# Substitutions in a nanobody against ribosomal protein uL18

The target is bacterial large ribosomal subunit protein uL18.

Target sequence: MPTKIEARLKRKNRIRKKLSGTTERPRLTVYKSLKHIYAQVVDDTTGKTLAFASSLSKDLKGQDEGDKKADAKRVGALIAQKCKAANVEAVVFDRNGFPYHGRIAAVADAAREAGLKF

Starting nanobody, numbered sequentially along the chain: QVQLQESGGGLVQAGGSLRLSCTYSGQTSNIIYVGWFRQAPGKERETVATIFFADNYAQYADAVKGRFTISRDNAKDTVYLEMNSLKPEDTAVYYCASSQYISSDRGRMNWGQGTQVTVSS

Here is the predicted structure of the unmutated complex.
């Protein structure tokens, strides 16, 4: 069996071959570390970041009383709010080679619940 | 594009200290994070430390935890790597690099030229 790292790289490669963000439908990508989760919405045609959120964002200060999955849900809601402020309604989701479960799924689900389409 | 310039490398005795500087310029509003990386002869380039610009969150390789500190001076457009308790195995070319993406895709990072750090026993 491939190692966890090798499996993630294979998933990332397959997704990246078919997935790219545009000005009209930018790319929502995610990254998780041991303690934190980050979300970025990027226009791949210009390389410009249109929205960014993390579990350490000052916009989430005073709401951080949950576990890592709760932090991921808050990041998902926050990235959707920032997208709305930037007139971004729809994205393509790039799970950055991570499996679609746990904190990654929590970011995506919360972003959808907050109105971001993908 | 972002341009990066490293400085502060040199020769130091084991147990000594150095402070590396990475000055960045250009389209710096796009920077999501800056990292320090190192490459010893015959080895692959490895991450030493990273700092995210949005929240100054720092992460370190296990080999340098407690000895190295990454920090940022926004007013000087500079990221530092303070290296203490240096060991011969820290000998490497040290690179700084910036990314406009939260992924670790090194092929899309902007790299500095590198600065040599040599730790003598």
């Amino acid at each position: 069996m491939p190692t966890k790292i090798e499996a993630r790289l294979k998933r990332k490669n397959r997704i990246r071959k078919k997935l790219s963000g545009t000005t009209e439908r930018p790319r929502l990508t995610v990254y998780k570390s041991l303690k934190h989760i980050y979300a970025q919405v990027v226009d791949d045609t210009t390389g410009k970041t249109l929205a960014f959120a993390s579990s350490l964002s000052k916009d989430l200060k005073g709401q951080d009383e949950g576990d890592k999955k709760a932090d991921a849900k808050r990041v998902g809601a926050l990235i959707a709010q920032k997208c709305k402020a930037a007139n971004v309604e729809a994205v393509v989701f790039d799970r950055n080679g991570f499996p679609y479960h746990g904190r990654i799924a929590a970011v995506a689900d919360a972003a959808r619940e907050a109105g971001l389409k993908f | 594009q972002v341009q990066l310039q490293e400085s502060g490398g040199g020769l130091v005795q084991a147990g000594g200290s150095l402070r590396l500087s990475c000055t960045y310029s250009g389209q710096t509003s796009n920077i999501i994070y800056v990292g320090w990386f190192r490459q010893a002869p015959g080895k692959e380039r490895e991450t030493v430390a990273t700092i995210f610009f949005a929240d100054n969150y720092a992460q370190y390789a296990d080999a340098v935890k407690g000895r190295f500190t990454i920090s940022r001076d926004n007013a000087k457009d500079t990221v530092y790597l303070e290296m203490n308790s240096l060991k011969p195995e820290d000998t490497a070319v040290y690179y700084c690099a910036s990314s406009q993406y939260i992924s670790s895709d090194r092929g899309r990072m902007n790299w500095g030229q590198g600065t040599q750090v040599t730790v003598s026993s």

All structures and effects described here come from computational prediction, not measurement.

## 1. Tyr101 to Asn

In the starting design, our first reference, CDR3 residue Tyr101 rests against the target's Val42. With Asn here, predicted affinity decreases. The mutant cannot be placed reliably, perhaps because a small polar amide covers valine poorly.

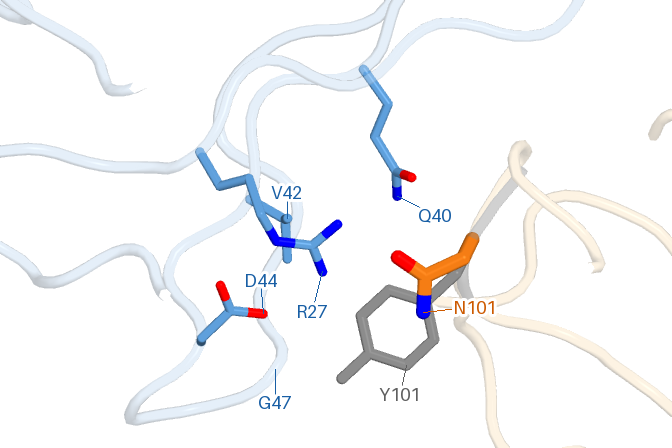
Tyr101 to Asn on the reference pose near target Val42 and Gly47, with the old side chain gray, the new one orange and target residues blue. Only one of the repeated predictions is pictured each time, with dashes for its possible hydrogen bonds; the text goes by what most predictions agree on, which may be fewer bonds.

## 2. Asp55 to Met

Asp55, in CDR2, hydrogen-bonds to the target's Ser54. The Met mutant ranks far lower. Its binding position is uncertain; the longer side chain may be hard to accommodate.

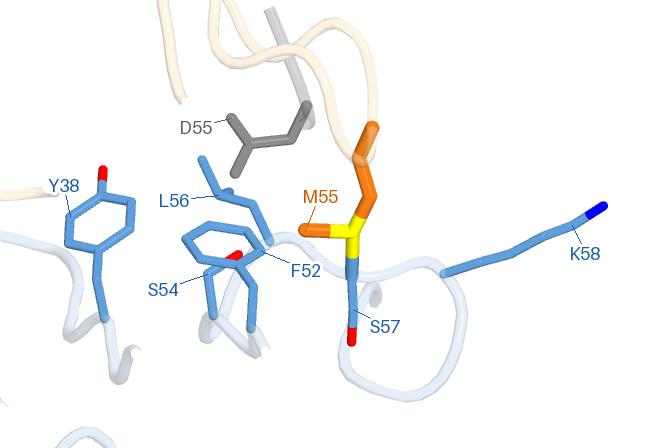
Asp55 to Met beside target Tyr38, Ser54 and Leu56.

## 3. Gly107 to Asn

Gly107, in CDR3, has no lasting contact with the target. Substituting Asn leaves predicted affinity essentially unchanged. Asn makes no consistent contact either, which probably explains the tolerance. The reference keeps Gly.

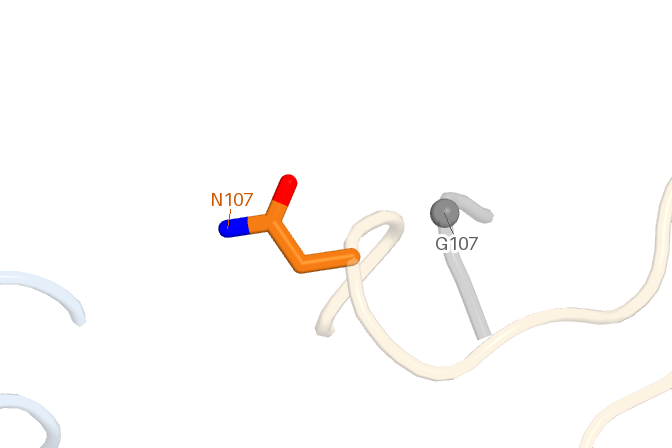
Gly107 to Asn, with no target residue near enough to draw.

## 4. Ile102 to Trp

CDR3's Ile102 nestles against target strand residues Thr29, Val30, Tyr31, Tyr38, Ala39, Gln40 and Phe52, with a backbone hydrogen bond to Gln40. Trp is predicted to weaken binding greatly. No dependable complex emerges, suggesting that the indole is too bulky for this site.

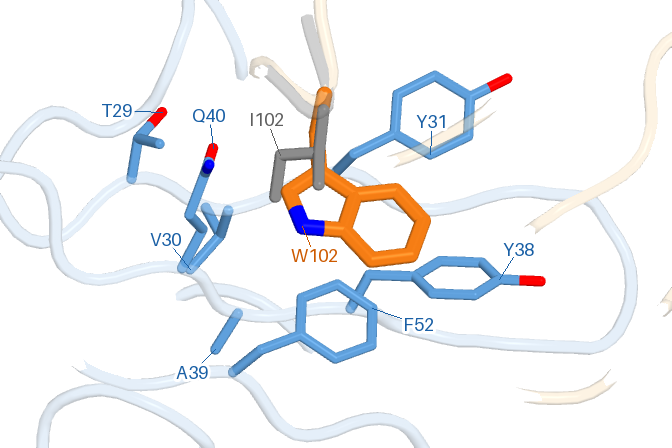
Ile102 to Trp on the reference pose, among target Thr29, Tyr31, Tyr38 and Gln40.

## 5. Asp55 to Gly

This substitution removes the side chain that hydrogen-bonds to target Ser54. The mutant ranks about level with the reference, which stays. Gly makes no regular target contact, so the bond seems dispensable, and Met's problem was more likely its bulk.

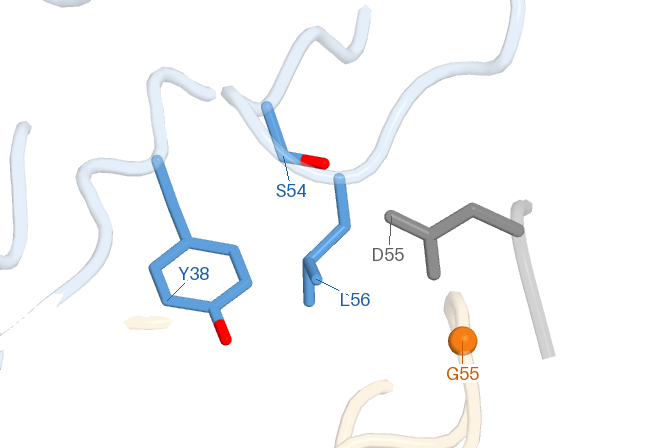
Asp55 to Gly near target Tyr38, Ser54 and Leu56.

## 6. Tyr101 to Ala

Ala trims the ring lying on target Val42 down to a methyl group. Predicted affinity decreases sharply. As with Asn, the pose is unresolved, suggesting that this contact needs a broad packing surface.

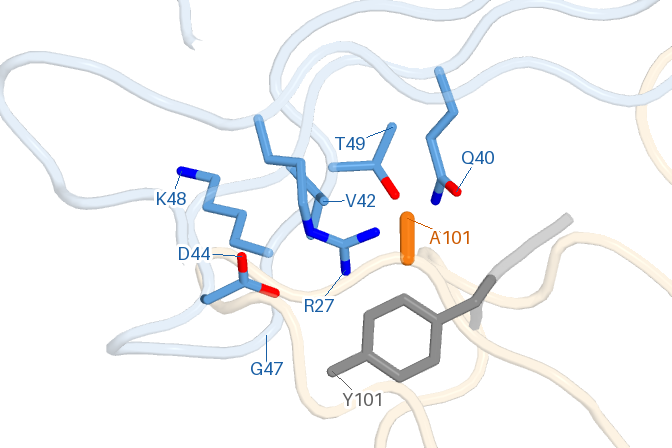
Tyr101 to Ala on the reference pose, near target Gln40, Val42 and Gly47.

## 7. Arg108 to Tyr

CDR3's Arg108 sits close to the target's Arg16 and Arg27, which share its positive charge. The Tyr mutant ranks lower. It has no trustworthy pose, and the contacts do not explain why removing an apparent repulsion costs anything.

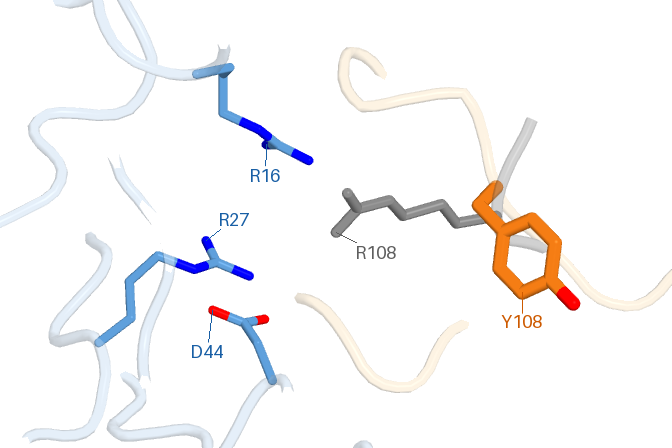
Arg108 to Tyr on the reference pose, near target Arg16, Arg27 and Asp44.

## 8. Asp55 to Trp

Trp puts a large aromatic group in place of the carboxylate bonded to target Ser54. This is predicted to weaken binding severely. The docking becomes uncertain, as with Met; since Gly is tolerated, crowding is the likely cause.

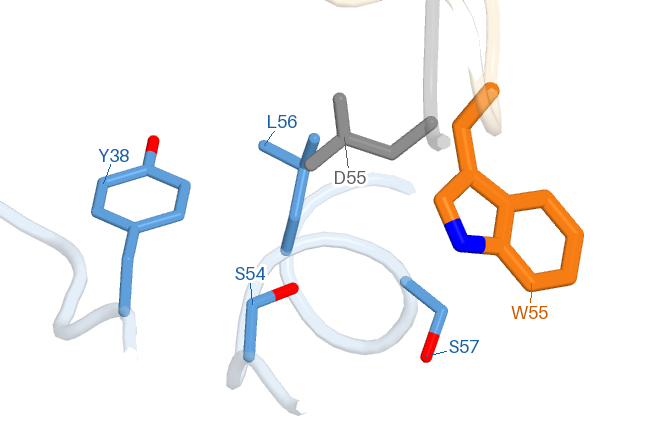
Asp55 to Trp beside target Tyr38, Ser54 and Leu56.

## 9. Phe52 to Tyr

The nanobody's Phe52, in CDR2, lies against the target's Tyr38. With Tyr, predicted affinity decreases. No clear binding mode appears; the added hydroxyl may lack room or a polar partner.

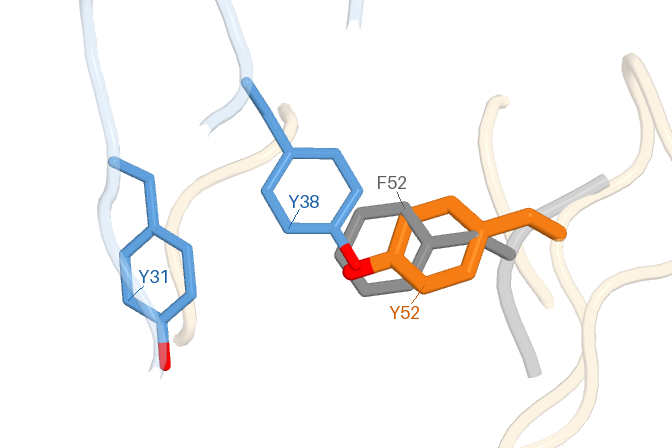
Nanobody Phe52 to Tyr beside target Tyr31 and Tyr38.

## 10. Ile102 to Leu, Ser103 to Asn and Gly107 to Asn

In CDR3, Ile102 fills the site around target Tyr31 and Tyr38, Ser103 only grazes target Lys12 and Asn96, and Gly107 has no stable partner. The combined mutant ranks higher and becomes the reference.

Leu102 keeps the backbone bond to Gln40 and nearly all the packing. Asn103 hydrogen-bonds to target Arg27, Thr29 and Asp94, makes a backbone bond with Lys12, and leans on Asn96. Asn107 still finds no partner. The amide at 103, both donor and acceptor, plausibly helps, but neither it nor Leu102 is tested alone.

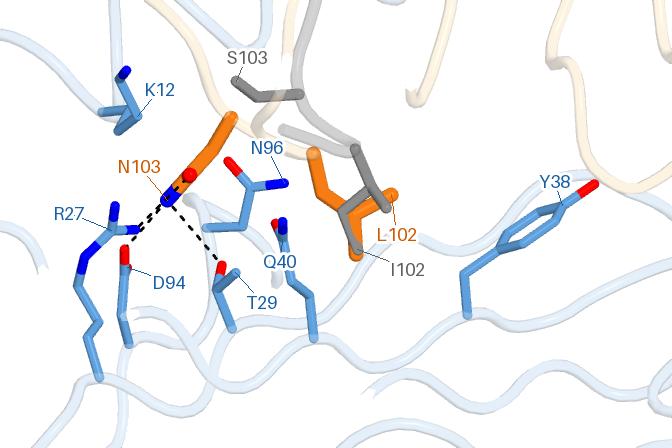
Ile102 to Leu and Ser103 to Asn among target Lys12, Arg27, Thr29, Tyr38, Gln40, Asp94 and Asn96.

## 11. Phe52 to Met

In the new reference, the nanobody's Phe52 touches target Tyr31 and Tyr38. Met increases predicted affinity and is carried forward. It packs against Tyr38, and its flexible, nonpolar chain may fit there better than a rigid Phe or Tyr ring.

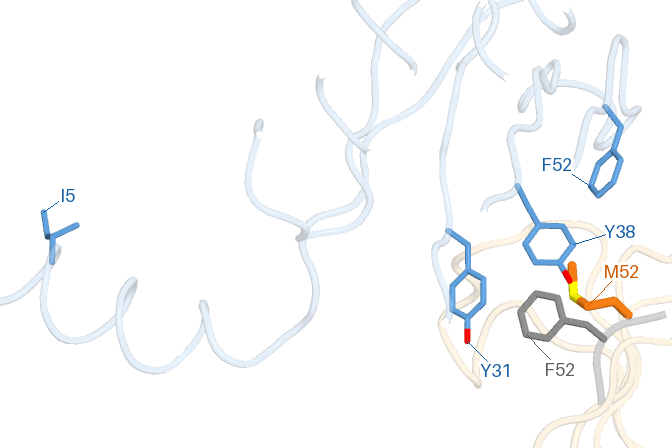
Nanobody Phe52 to Met near target Tyr31 and Tyr38.

## 12. Ile32 to Phe, Leu102 to Glu and Arg108 to His

Ile32, in CDR1, contacts target Gln40 and Phe52. Leu102 occupies the site on the strands, while Arg108, still near target Arg27, now forms a salt bridge with target Asp44. Together the substitutions rank far lower. The complex is poorly defined. Burying Glu's charge is a plausible cause, but the substitutions' effects cannot be separated.

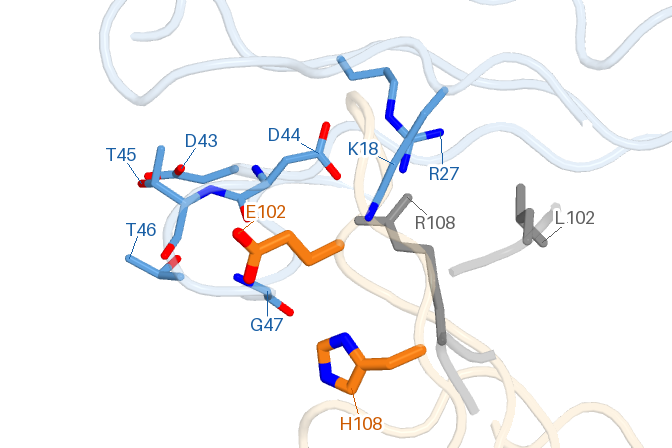
Leu102 to Glu and Arg108 to His on the reference pose, with target Arg27, Asp43 and Asp44.

## 13. Ser104 to Arg

Ser104, in CDR3, just brushes the target's Arg16. Arg is predicted to strengthen binding substantially, and this mutant becomes the reference. The new residue lies against target Tyr31 and hydrogen-bonds to it, so its long reach probably supplies contacts that Ser cannot make.

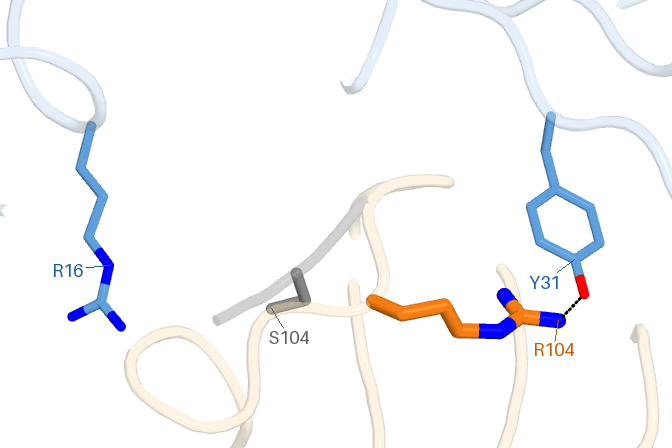
Ser104 to Arg with target Arg16 and Tyr31.

## 14. Asn103 to Asp

Asn103 now hydrogen-bonds to target Arg27, Asp94 and Asn96. Predicted affinity decreases with Asp. The carboxylate gains a salt bridge to Arg27 but sits near negatively charged Asp94, and the nanobody's Arg104 loses its bond to Tyr31. A neutral amide seems better suited to these mixed charges.

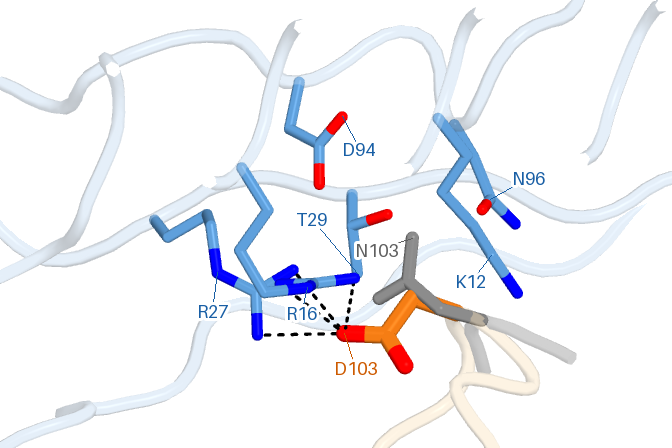
Asn103 to Asp among target Arg27, Asp94 and Asn96.

## 15. Leu102 to Met

Leu102 packs among target Thr29, Tyr31, Tyr38, Gln40 and their neighbours. The Met mutant ranks much lower. It has no well-defined placement despite remaining hydrophobic, which suggests that the site needs a compact, branched shape.

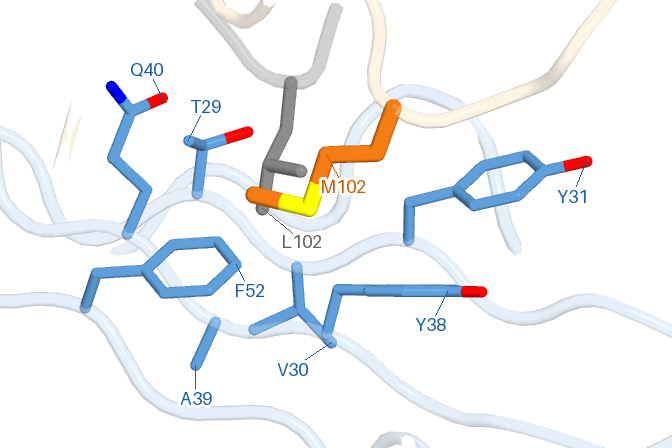
Leu102 to Met among target Thr29, Tyr31, Tyr38 and Gln40.

## 16. Ile32 to Leu

Ile32 rests on target Gln40 and Phe52. Its isomer Leu is predicted to weaken binding. Those contacts survive, but target Tyr31 loses its hydrogen bond with Arg104 and the packing that Met52 provides in the current reference. The altered branching may shift the neighbouring loops.

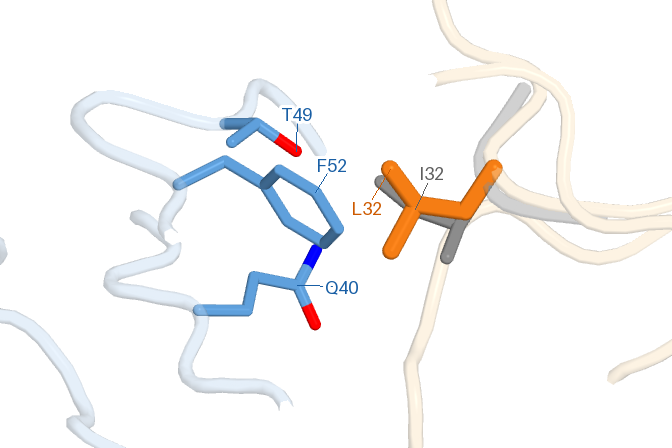
Ile32 to Leu beside target Gln40, Thr49 and Phe52.

## What the target wants from a binder

Mutant 13 is the best design and ranks far above the start, with a confidently predicted interface. It carries Phe52 to Met, Ile102 to Leu, Ser103 to Asn, Ser104 to Arg and Gly107 to Asn.

Final sequence: QVQLQESGGGLVQAGGSLRLSCTYSGQTSNIIYVGWFRQAPGKERETVATIMFADNYAQYADAVKGRFTISRDNAKDTVYLEMNSLKPEDTAVYYCASSQYLNRDRNRMNWGQGTQVTVSS

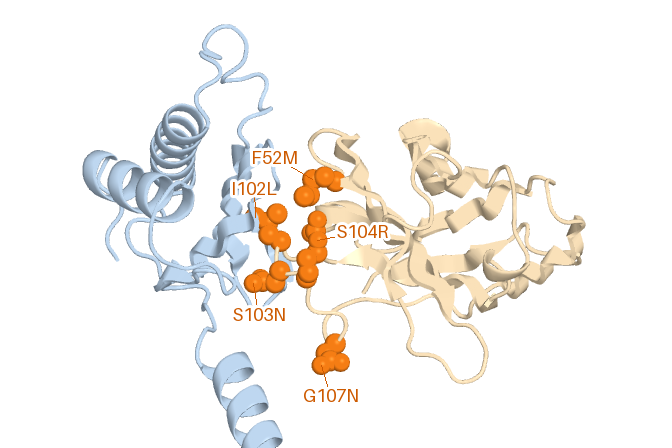
The final complex, with the target pale blue, the nanobody pale orange and side chains that differ from the start as orange spheres.

The predictions favor a CDR3 laid against the target's strands, with backbone hydrogen bonds from Gln100 and residue 102 to target Gln40. Position 102 suits branched Leu or Ile, and Tyr101 provides a broad ring against target Val42. Neutral Asn103 fits among target Arg27, Asp94 and Asn96, while Arg104 reaches target Tyr31. In the other loops, the favored residues are Met52 against target Tyr31 and Tyr38, and Ile32 against target Gln40 and Phe52.

The predictions argue against Trp or Met at 55 and 102, small residues at 101, Asp at 103, Tyr at 52 and Leu at 32. Gly at 55 and Asn at 107 make little difference. Arg108 is worth keeping despite its like-charged neighbour, since the only replacement tested alone lowers predicted affinity.